# Fitting a minibinder to a transposase

The target was a transposase IS204/IS1001/IS1096/IS1165 zinc-finger domain-containing protein from Aurantimonadaceae: MPSAISLSSLIPAGLSVERFEVVDRVLFVTASARTPEAACPSCGRPSRRRHSRYVRNVSDLPSAGRYVRLLLITRRFRCDITSCRRKIFAERFGDEVVAQRARRTGRMECIVHHLGLALGGRPAACFAQRLMMPVSNDTLLRVVRMAVGSSGRSAKNCMVVSRWPVQQHHSVRERVAIHPPHGI

The starting design was a 65-residue minibinder: MPRYSFRDLDAVRRGDRGEVRRALREAPAPSSIDDLLFLVELIAVGLAEPDDFIRLVRAYKRARQ

In silico complex, binder last:
């Protein structure tokens, strides 16, 4: 029996899923990094000295008719390097997954960016909402302004969607699947 | 002569990115928002790219005038 694409394929490499919850039309995916350490963004040295943690709520692409929210358990670490000015830092997941302070995943931002360039701000915002990716008009106007200011440079060079590696199908519930094609 | 629906992609079940992207270039224009949501899901699982999606969004809009 062909299996649906597993929930693990929705999660970037290097993260593990702690929990899935469906509330109304929203799939919440709680995830955390697998490694016990994180590199200081100022000096590059790894640290295992945890300070605290918090949860980032990040919007991702919709799946199976549901909005997707990543609840990223984000740890803060102490930097013990005496020559480093940074004392406490939050781990980072890479801009291809999610930029520092971003509220959307890199792949969602990429689609929003391409819609803005292809359709213009207001039509793109309307279309994104219909595609379950609501973004503000201000976000899309910014995308359009950058394209005009870049002398017509192609949207292909603005943001590359991170090809989140397709995970092996195991350990994750198979309750989230690609919407089945009609006529199958 | 083969008949295709937009969502009838055997390559998706096989998980072959090259085949999926090739099939999307040959697919008829999407006829509904649900077709476009299917494309978004293919991007989420690494079987399609934003360029594929945008090309087909434009085809969808052209077909609806």
């Amino acid at each position: 029996m062909p299996s649906a694409i597993s929930l693990s394929s929705l999660i970037p490499a290097g993260l593990s899923v702690e929990r899935f919850e469906v509330v109304d039309r929203v799939l919440f995916v709680t995830a955390s990094a697998r490694t016990p350490e994180a590199a200081c963004p100022s000096c590059g040295r790894p640290s295992r000295r945890r300070h605290s943690r918090y949860v980032r709520n990040v919007s991702d692409l919709p799946s199976a008719g549901r909005y997707v929210r990543l609840l990223l358990i984000t740890r803060r670490f102490r930097c013990d390097i005496t020559s480093c000015r940074r004392k406490i830092f939050a781990e980072r997941f890479g801009d291809e997954v999610v930029a520092q302070r971003a509220r959307r995943t890199g792949r969602m931002e990429c689609i929003v960016h391409h819609l803005g360039l292809a359709l213009g701000g207001r039509p793109a915002a309307c279309f994104a909402q219909r595609l379950m990716m609501p973004v503000s008009n201000d976000t899309l106007l910014r995308v359009v302004r950058m394209a005009v200011g870049s002398s017509g440079r192609s949207a292909k060079n603005c943001m590359v969607v991170s090809r989140w590696p397709v995970q092996q199908h195991h350990s994750v519930r198979e309750r989230v699947a690609i919407h089945p094609p009609h006529g199958i | 002569m083969p008949r295709y629906s937009f969502r009838d992609l055997d390559a998706v079940r096989r998980g072959d990115r090259g085949e999926v992207r090739r099939a999307l270039r040959e697919a008829p224009a999407p006829s509904s928002i649900d077709d476009l949501l299917f494309l978004v899901e293919l991007i989420a699982v690494g079987l399609a790219e934003p360029d594929d999606f945008i090309r087909l969004v434009r085809a969808y809009k052209r077909a609806r005038q």

Let's begin with the site. The binder's third and fourth helices lay against a greasy helical surface formed by target Ile111, Leu115, Leu119, Phe127 and Leu131, and against the target loop from Leu61 to Ala64.

All structures and outcomes here were computed, not measured in an assay. At each step, a script swapped binder residues in the template, meaning the best design so far.

## 1. Phe53His

Should the binder carry Phe53His, the prediction went, its affinity would fall. Phe53, in helix 4, had rested on target Ile111, Leu115 and Leu131. With histidine, no reliable pose emerged, perhaps because a polar ring suited that oily patch poorly. The template stayed.

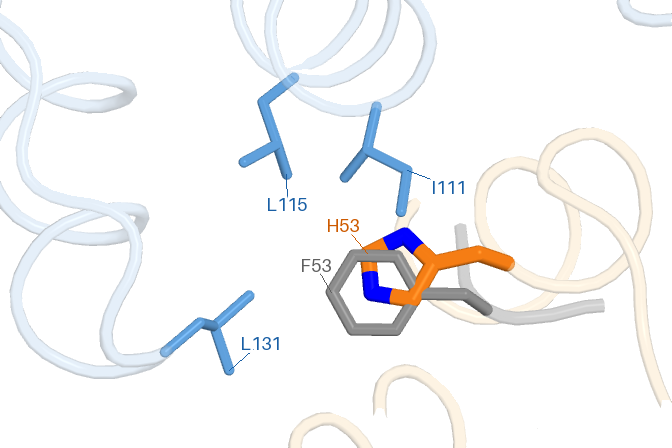
Phe53His near Ile111, Leu115 and Leu131, with the old side chain gray, the new one orange and target residues blue. In every panel, a dashed line is a polar contact in that particular model; only those that persist from model to model count as bonds in the text.

## 2. Arg7Ser, Leu36Val, Glu41Asn and Arg58Thr

This variant, modelled with the target, seemed a far weaker binder and was dropped. Arg7 had touched target Pro181, Leu36 had met Phe127 and Leu131, and Arg58 had met Ala118. Glu41 had hydrogen-bonded to target Ser63 and the Ala64 backbone. All four swaps shortened a contacting side chain, but with the pose now uncertain, none could be singled out.

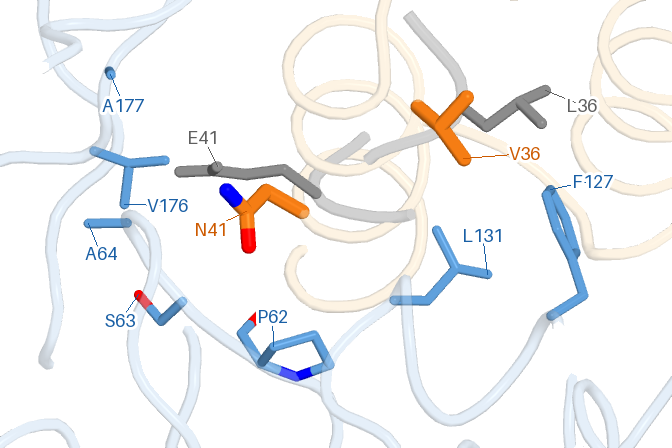
Glu41Asn and Leu36Val, with target Ser63, Ala64, Phe127 and Leu131.

## 3. Val45Leu

Predicted affinity after Val45Leu: improved. Val45, in helix 3, had sat against target Ile5 and Ser9, whereas leucine only grazed Ser9. The binder shifted, however, and its Ile54 reached target Ala118. The benefit may have come from that reseating, since the local contacts didn't explain it. This became the template.

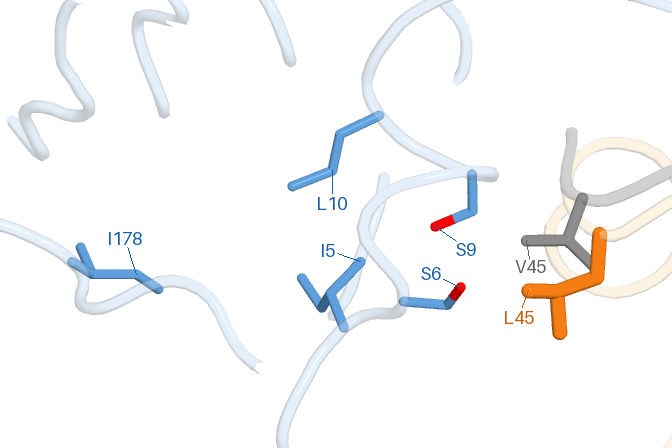
Val45Leu beside target Ile5, Ser9 and Leu10.

## 4. Glu49Asp and Tyr60Trp

With Glu49Asp and Tyr60Trp, affinity was expected to fall sharply. The shorter acid at loop position 49 lost a faint touch on target Ser162, while tryptophan, like tyrosine, leaned on Phe127. The binder moved, costing Glu41 its hydrogen bond to target Ser63, Leu36 its contact with Leu131, and Ile54 its contact with Ala118. Neither swap was kept.

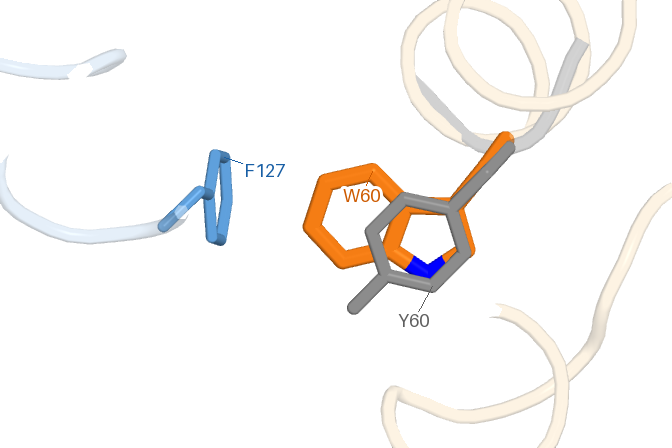
Tyr60Trp at target Phe127, with the old binder laid onto the new pose.

## 5. Phe6Asp, Asp51Glu, Ile54Val and Val57Ile

The modelled variant seemed a stronger binder. In helix 4, Asp51 had merely brushed target His114, but the longer glutamate formed a salt bridge with Arg163. Val54 kept only His114, while Ile57 left Phe127 to take over Leu115 and Ala118 from it. Position 6 had no steady contact either way.

The pose also shifted, bringing binder Leu9 onto target Pro180 and Ile184. No single swap could claim the credit, and all four entered the template.

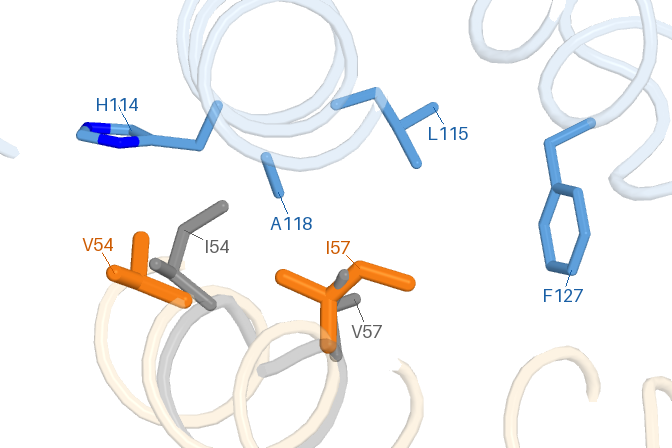
Val57Ile and Ile54Val near target His114, Leu115, Ala118 and Phe127, with the old binder laid onto the new pose.

## 6. Leu45Gln, Glu51Asp, Ile57Val and Lys61Arg

Computed affinity after these swaps: greatly reduced. Gln45 traded packing on target Ile5 for a hydrogen bond to Ser9 and contact with Ile178. But Asp51 lost the Arg163 salt bridge, Val57 exchanged Ala118 for Leu119, and Arg61 lacked lysine's hydrogen bond to the Ala118 backbone. Those losses may have outweighed the new bond, and the template stood.

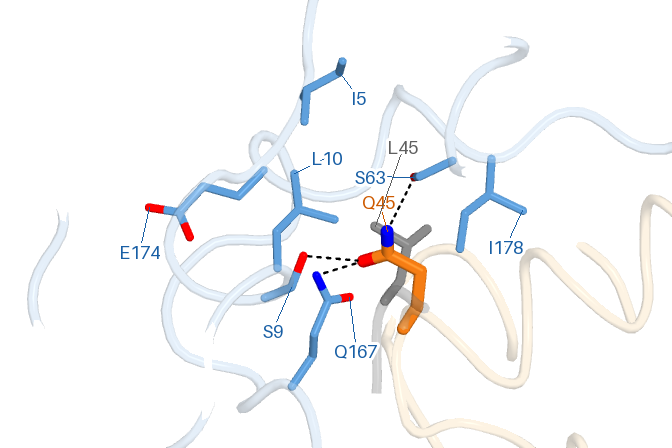
Leu45Gln among target Ile5, Ser9 and Ile178.

## 7. Arg21Thr and Ala44Trp

Should the binder carry this pair, its predicted affinity would drop steeply. Thr21 removed a positive charge from beside target Arg163, ordinarily a relief. Ala44 had nestled against target Leu61, its backbone bonded to Arg107. Tryptophan touched much more, including Leu10, Ser63 and Val68, yet the binder shifted and its Ile43 lost a backbone bond to Arg107. The large ring may have acted as a wedge. Both swaps were discarded.

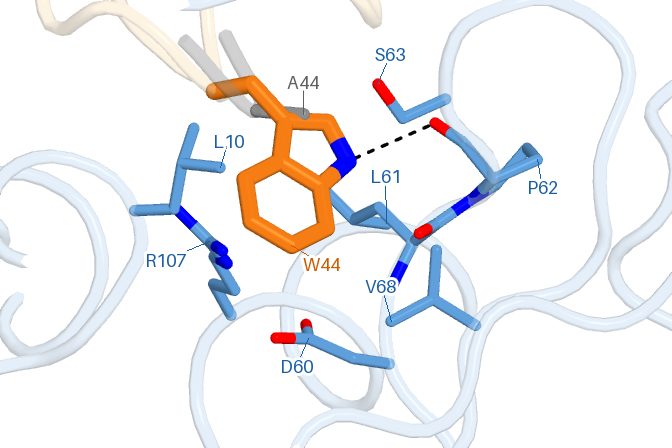
Ala44Trp amid target Leu10, Leu61, Ser63, Val68 and Arg107.

## 8. Val40Thr and Glu49Asp

In the model, this variant looked a much weaker binder. Val40, in helix 3, had packed against target Leu61 and Pro62. Threonine, similar in shape but with a hydroxyl replacing a methyl, scarcely met them. Asp49 lost light contacts with target Ser162 and Arg163. Either change could have mattered, and neither was retained.

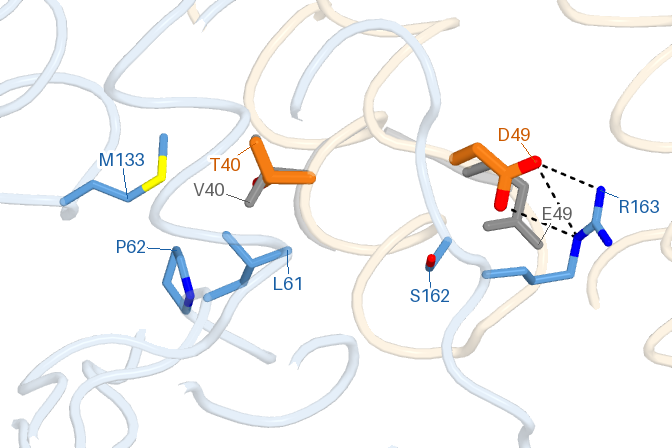
Val40Thr and Glu49Asp, with target Leu61, Pro62, Ser162 and Arg163.

## 9. Tyr4Ile and Glu41Trp

Expected affinity after Tyr4Ile and Glu41Trp: much lower. Binder Tyr4 had touched target Ile184, which isoleucine did not. Trp41 spread across target Ser63 and Ile178 to Pro181, but gave up glutamate's hydrogen bonds to Ser63 and Ala64. Binder Leu9 also lost its hold as the pose moved. The extra surface seemingly did not compensate, so the template remained.

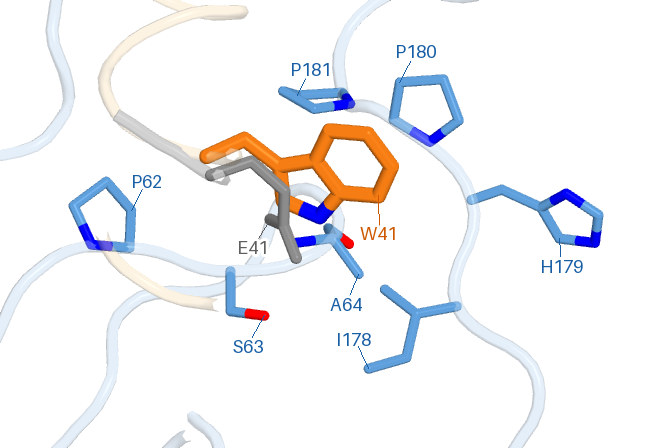
Glu41Trp with target Ser63, Ala64 and Ile178 to Pro181.

## 10. Val54Ile and Lys61Arg

With these two swaps, affinity was predicted to fall. Ile54 added target Ala118 to its His114 contact. Arg61 kept target Leu119 and gained Phe127, but surrendered lysine's packing and backbone hydrogen bond at Ala118. That trade gave no clear explanation for the decline, and the pair was set aside.

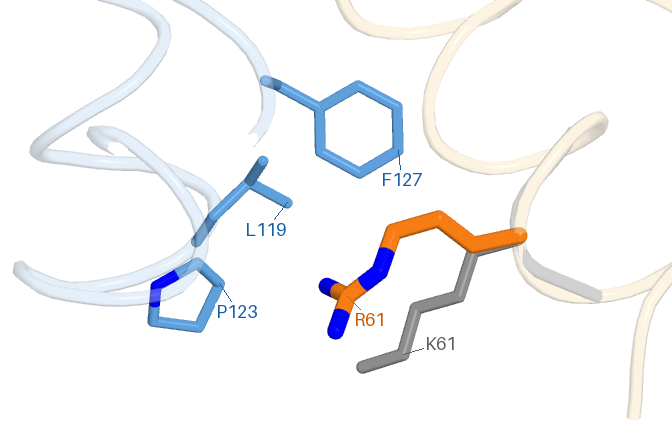
Lys61Arg near target Leu119, Pro123 and Phe127, with the old binder laid onto the new pose.

## 11. Leu9Glu

The Leu9Glu variant, as modelled, seemed a far weaker binder. Leu9, in helix 1, had lain on target Pro180 and Ile184, while glutamate found no steady partner. The binder shifted, and its Asp34 and Phe38 lost target Pro181 and Pro180, respectively. A charge probably suited this nonpolar stretch badly. Leucine stayed.

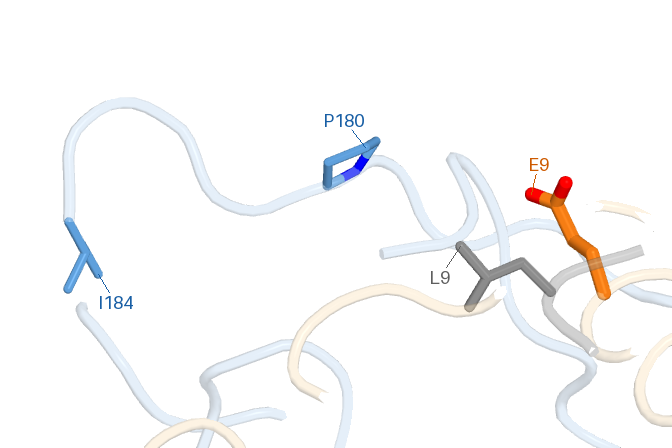
Leu9Glu beside target Pro180 and Ile184.

## 12. Phe53Asn

Predicted affinity after Phe53Asn: sharply reduced. Phenylalanine had still been covering target Ile111, Leu115 and Leu131, and with asparagine the model could not place the binder with confidence. A small polar amide likely left that patch poorly filled and its own hydrogen-bonding groups unsatisfied. The template was unchanged.

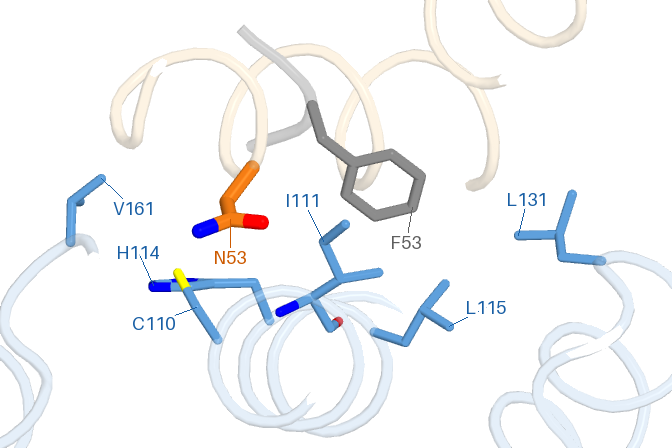
Phe53Asn near target Ile111, Leu115 and Leu131, with the variant laid onto the earlier design's pose.

## 13. Phe53Leu and Lys61Arg

Should the binder carry Phe53Leu and Lys61Arg, its computed affinity would rise. Leu53 kept only target Leu131, but binder Ile43 and Pro50 now reached Ile111, and Leu37 reached Met132. Arg61 moved from target Ala118 and Leu119 to Phe127. A smaller, still hydrophobic residue at 53 may have let its neighbours close in, though neither swap was tested alone. Both joined the template.

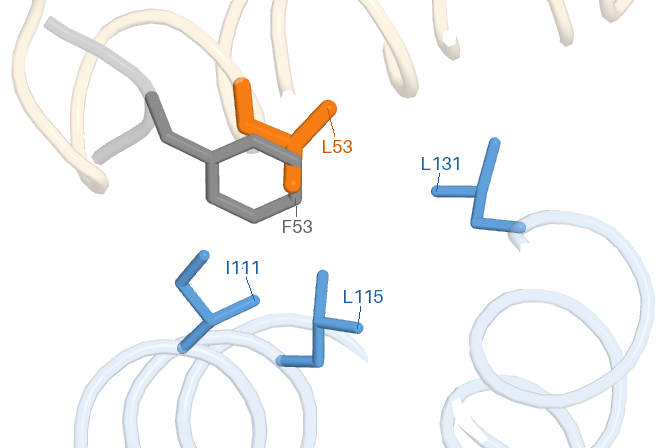
Phe53Leu with target Ile111, Leu115 and Leu131.

## 14. Glu41Ile, Leu45Tyr, Leu53Gln and Ile57Gln

This variant seemed a much poorer binder in the model, with no dependable pose. Glu41 had bonded to the target's Ala64 backbone, which an isoleucine side chain cannot do, and Leu45 had skimmed Ser9. Leu53 had covered target Leu131, and Ile57 had covered Leu119 and Phe127, so the glutamines plausibly brought polarity to a greasy surface. Blame could not be divided, and all four were dropped.

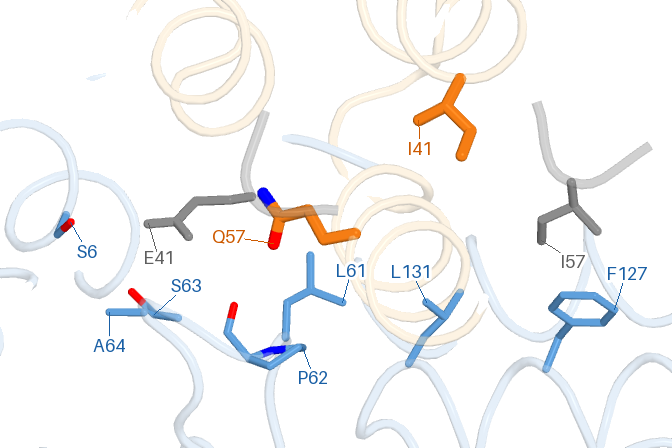
Glu41Ile and Ile57Gln near target Ser63, Ala64, Phe127 and Leu131, with the variant laid onto the earlier design's pose.

## 15. Val40Ser

Modelled affinity after Val40Ser: greatly reduced. Serine made only glancing contact with target Leu61 and Pro62, where valine had packed, and binder Ile57 lost Leu119. This lone swap, consistent with the threonine variant, suggested that the loop needed a nonpolar partner here. Valine was kept.

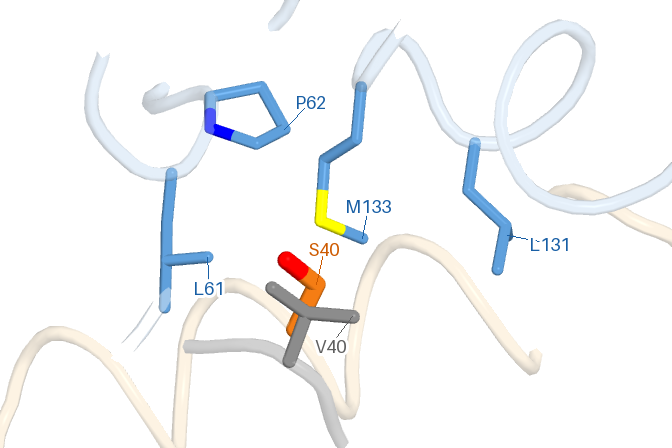
Val40Ser near target Leu61, Pro62 and Met133.

## What this target wanted

The best design came from step 13: MPRYSDRDLDAVRRGDRGEVRRALREAPAPSSIDDLLFLVELIALGLAEPEDLVRLIRAYRRARQ

It carried Phe6Asp, Val45Leu, Asp51Glu, Phe53Leu, Ile54Val, Val57Ile and Lys61Arg. Its interface was confidently modelled, and it was predicted to bind far better than the start.

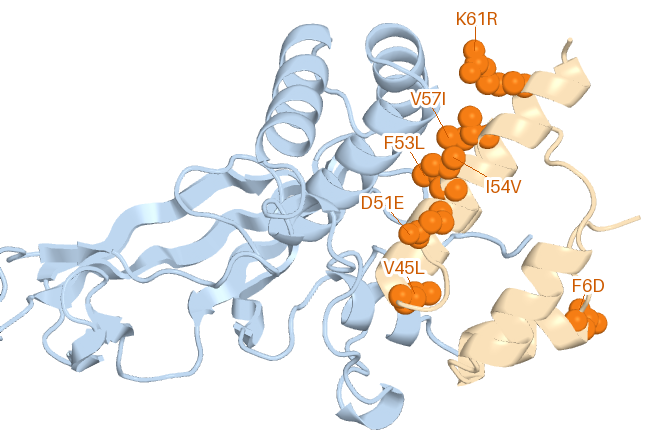
The final complex, with the target pale blue, the binder pale orange and side chains that differ from the start as orange spheres.

So what did the predictions favor? Chiefly, a hydrophobic face: binder Val40 on target Leu61 and Pro62, Leu37 and Leu53 on Leu131, Ile43 and Pro50 on Ile111, and Leu36 and Ile57 on Phe127. Leucine was also preferred to valine at 45.

Around that face, they favored polar groups with partners. In the final model, binder Glu41 bonded to the target's Ala64 backbone, Glu49 paired with Arg163, Glu51 bonded to His114, Arg58 to the Ala118 backbone, and Tyr60 to Arg130.

The clearest things to avoid were polar side chains at binder positions 40 and 53 and an acid at 9. More tentatively, since these swaps always came with others, the predictions discouraged replacing Glu41, shortening Glu49 and putting bulk at Ala44.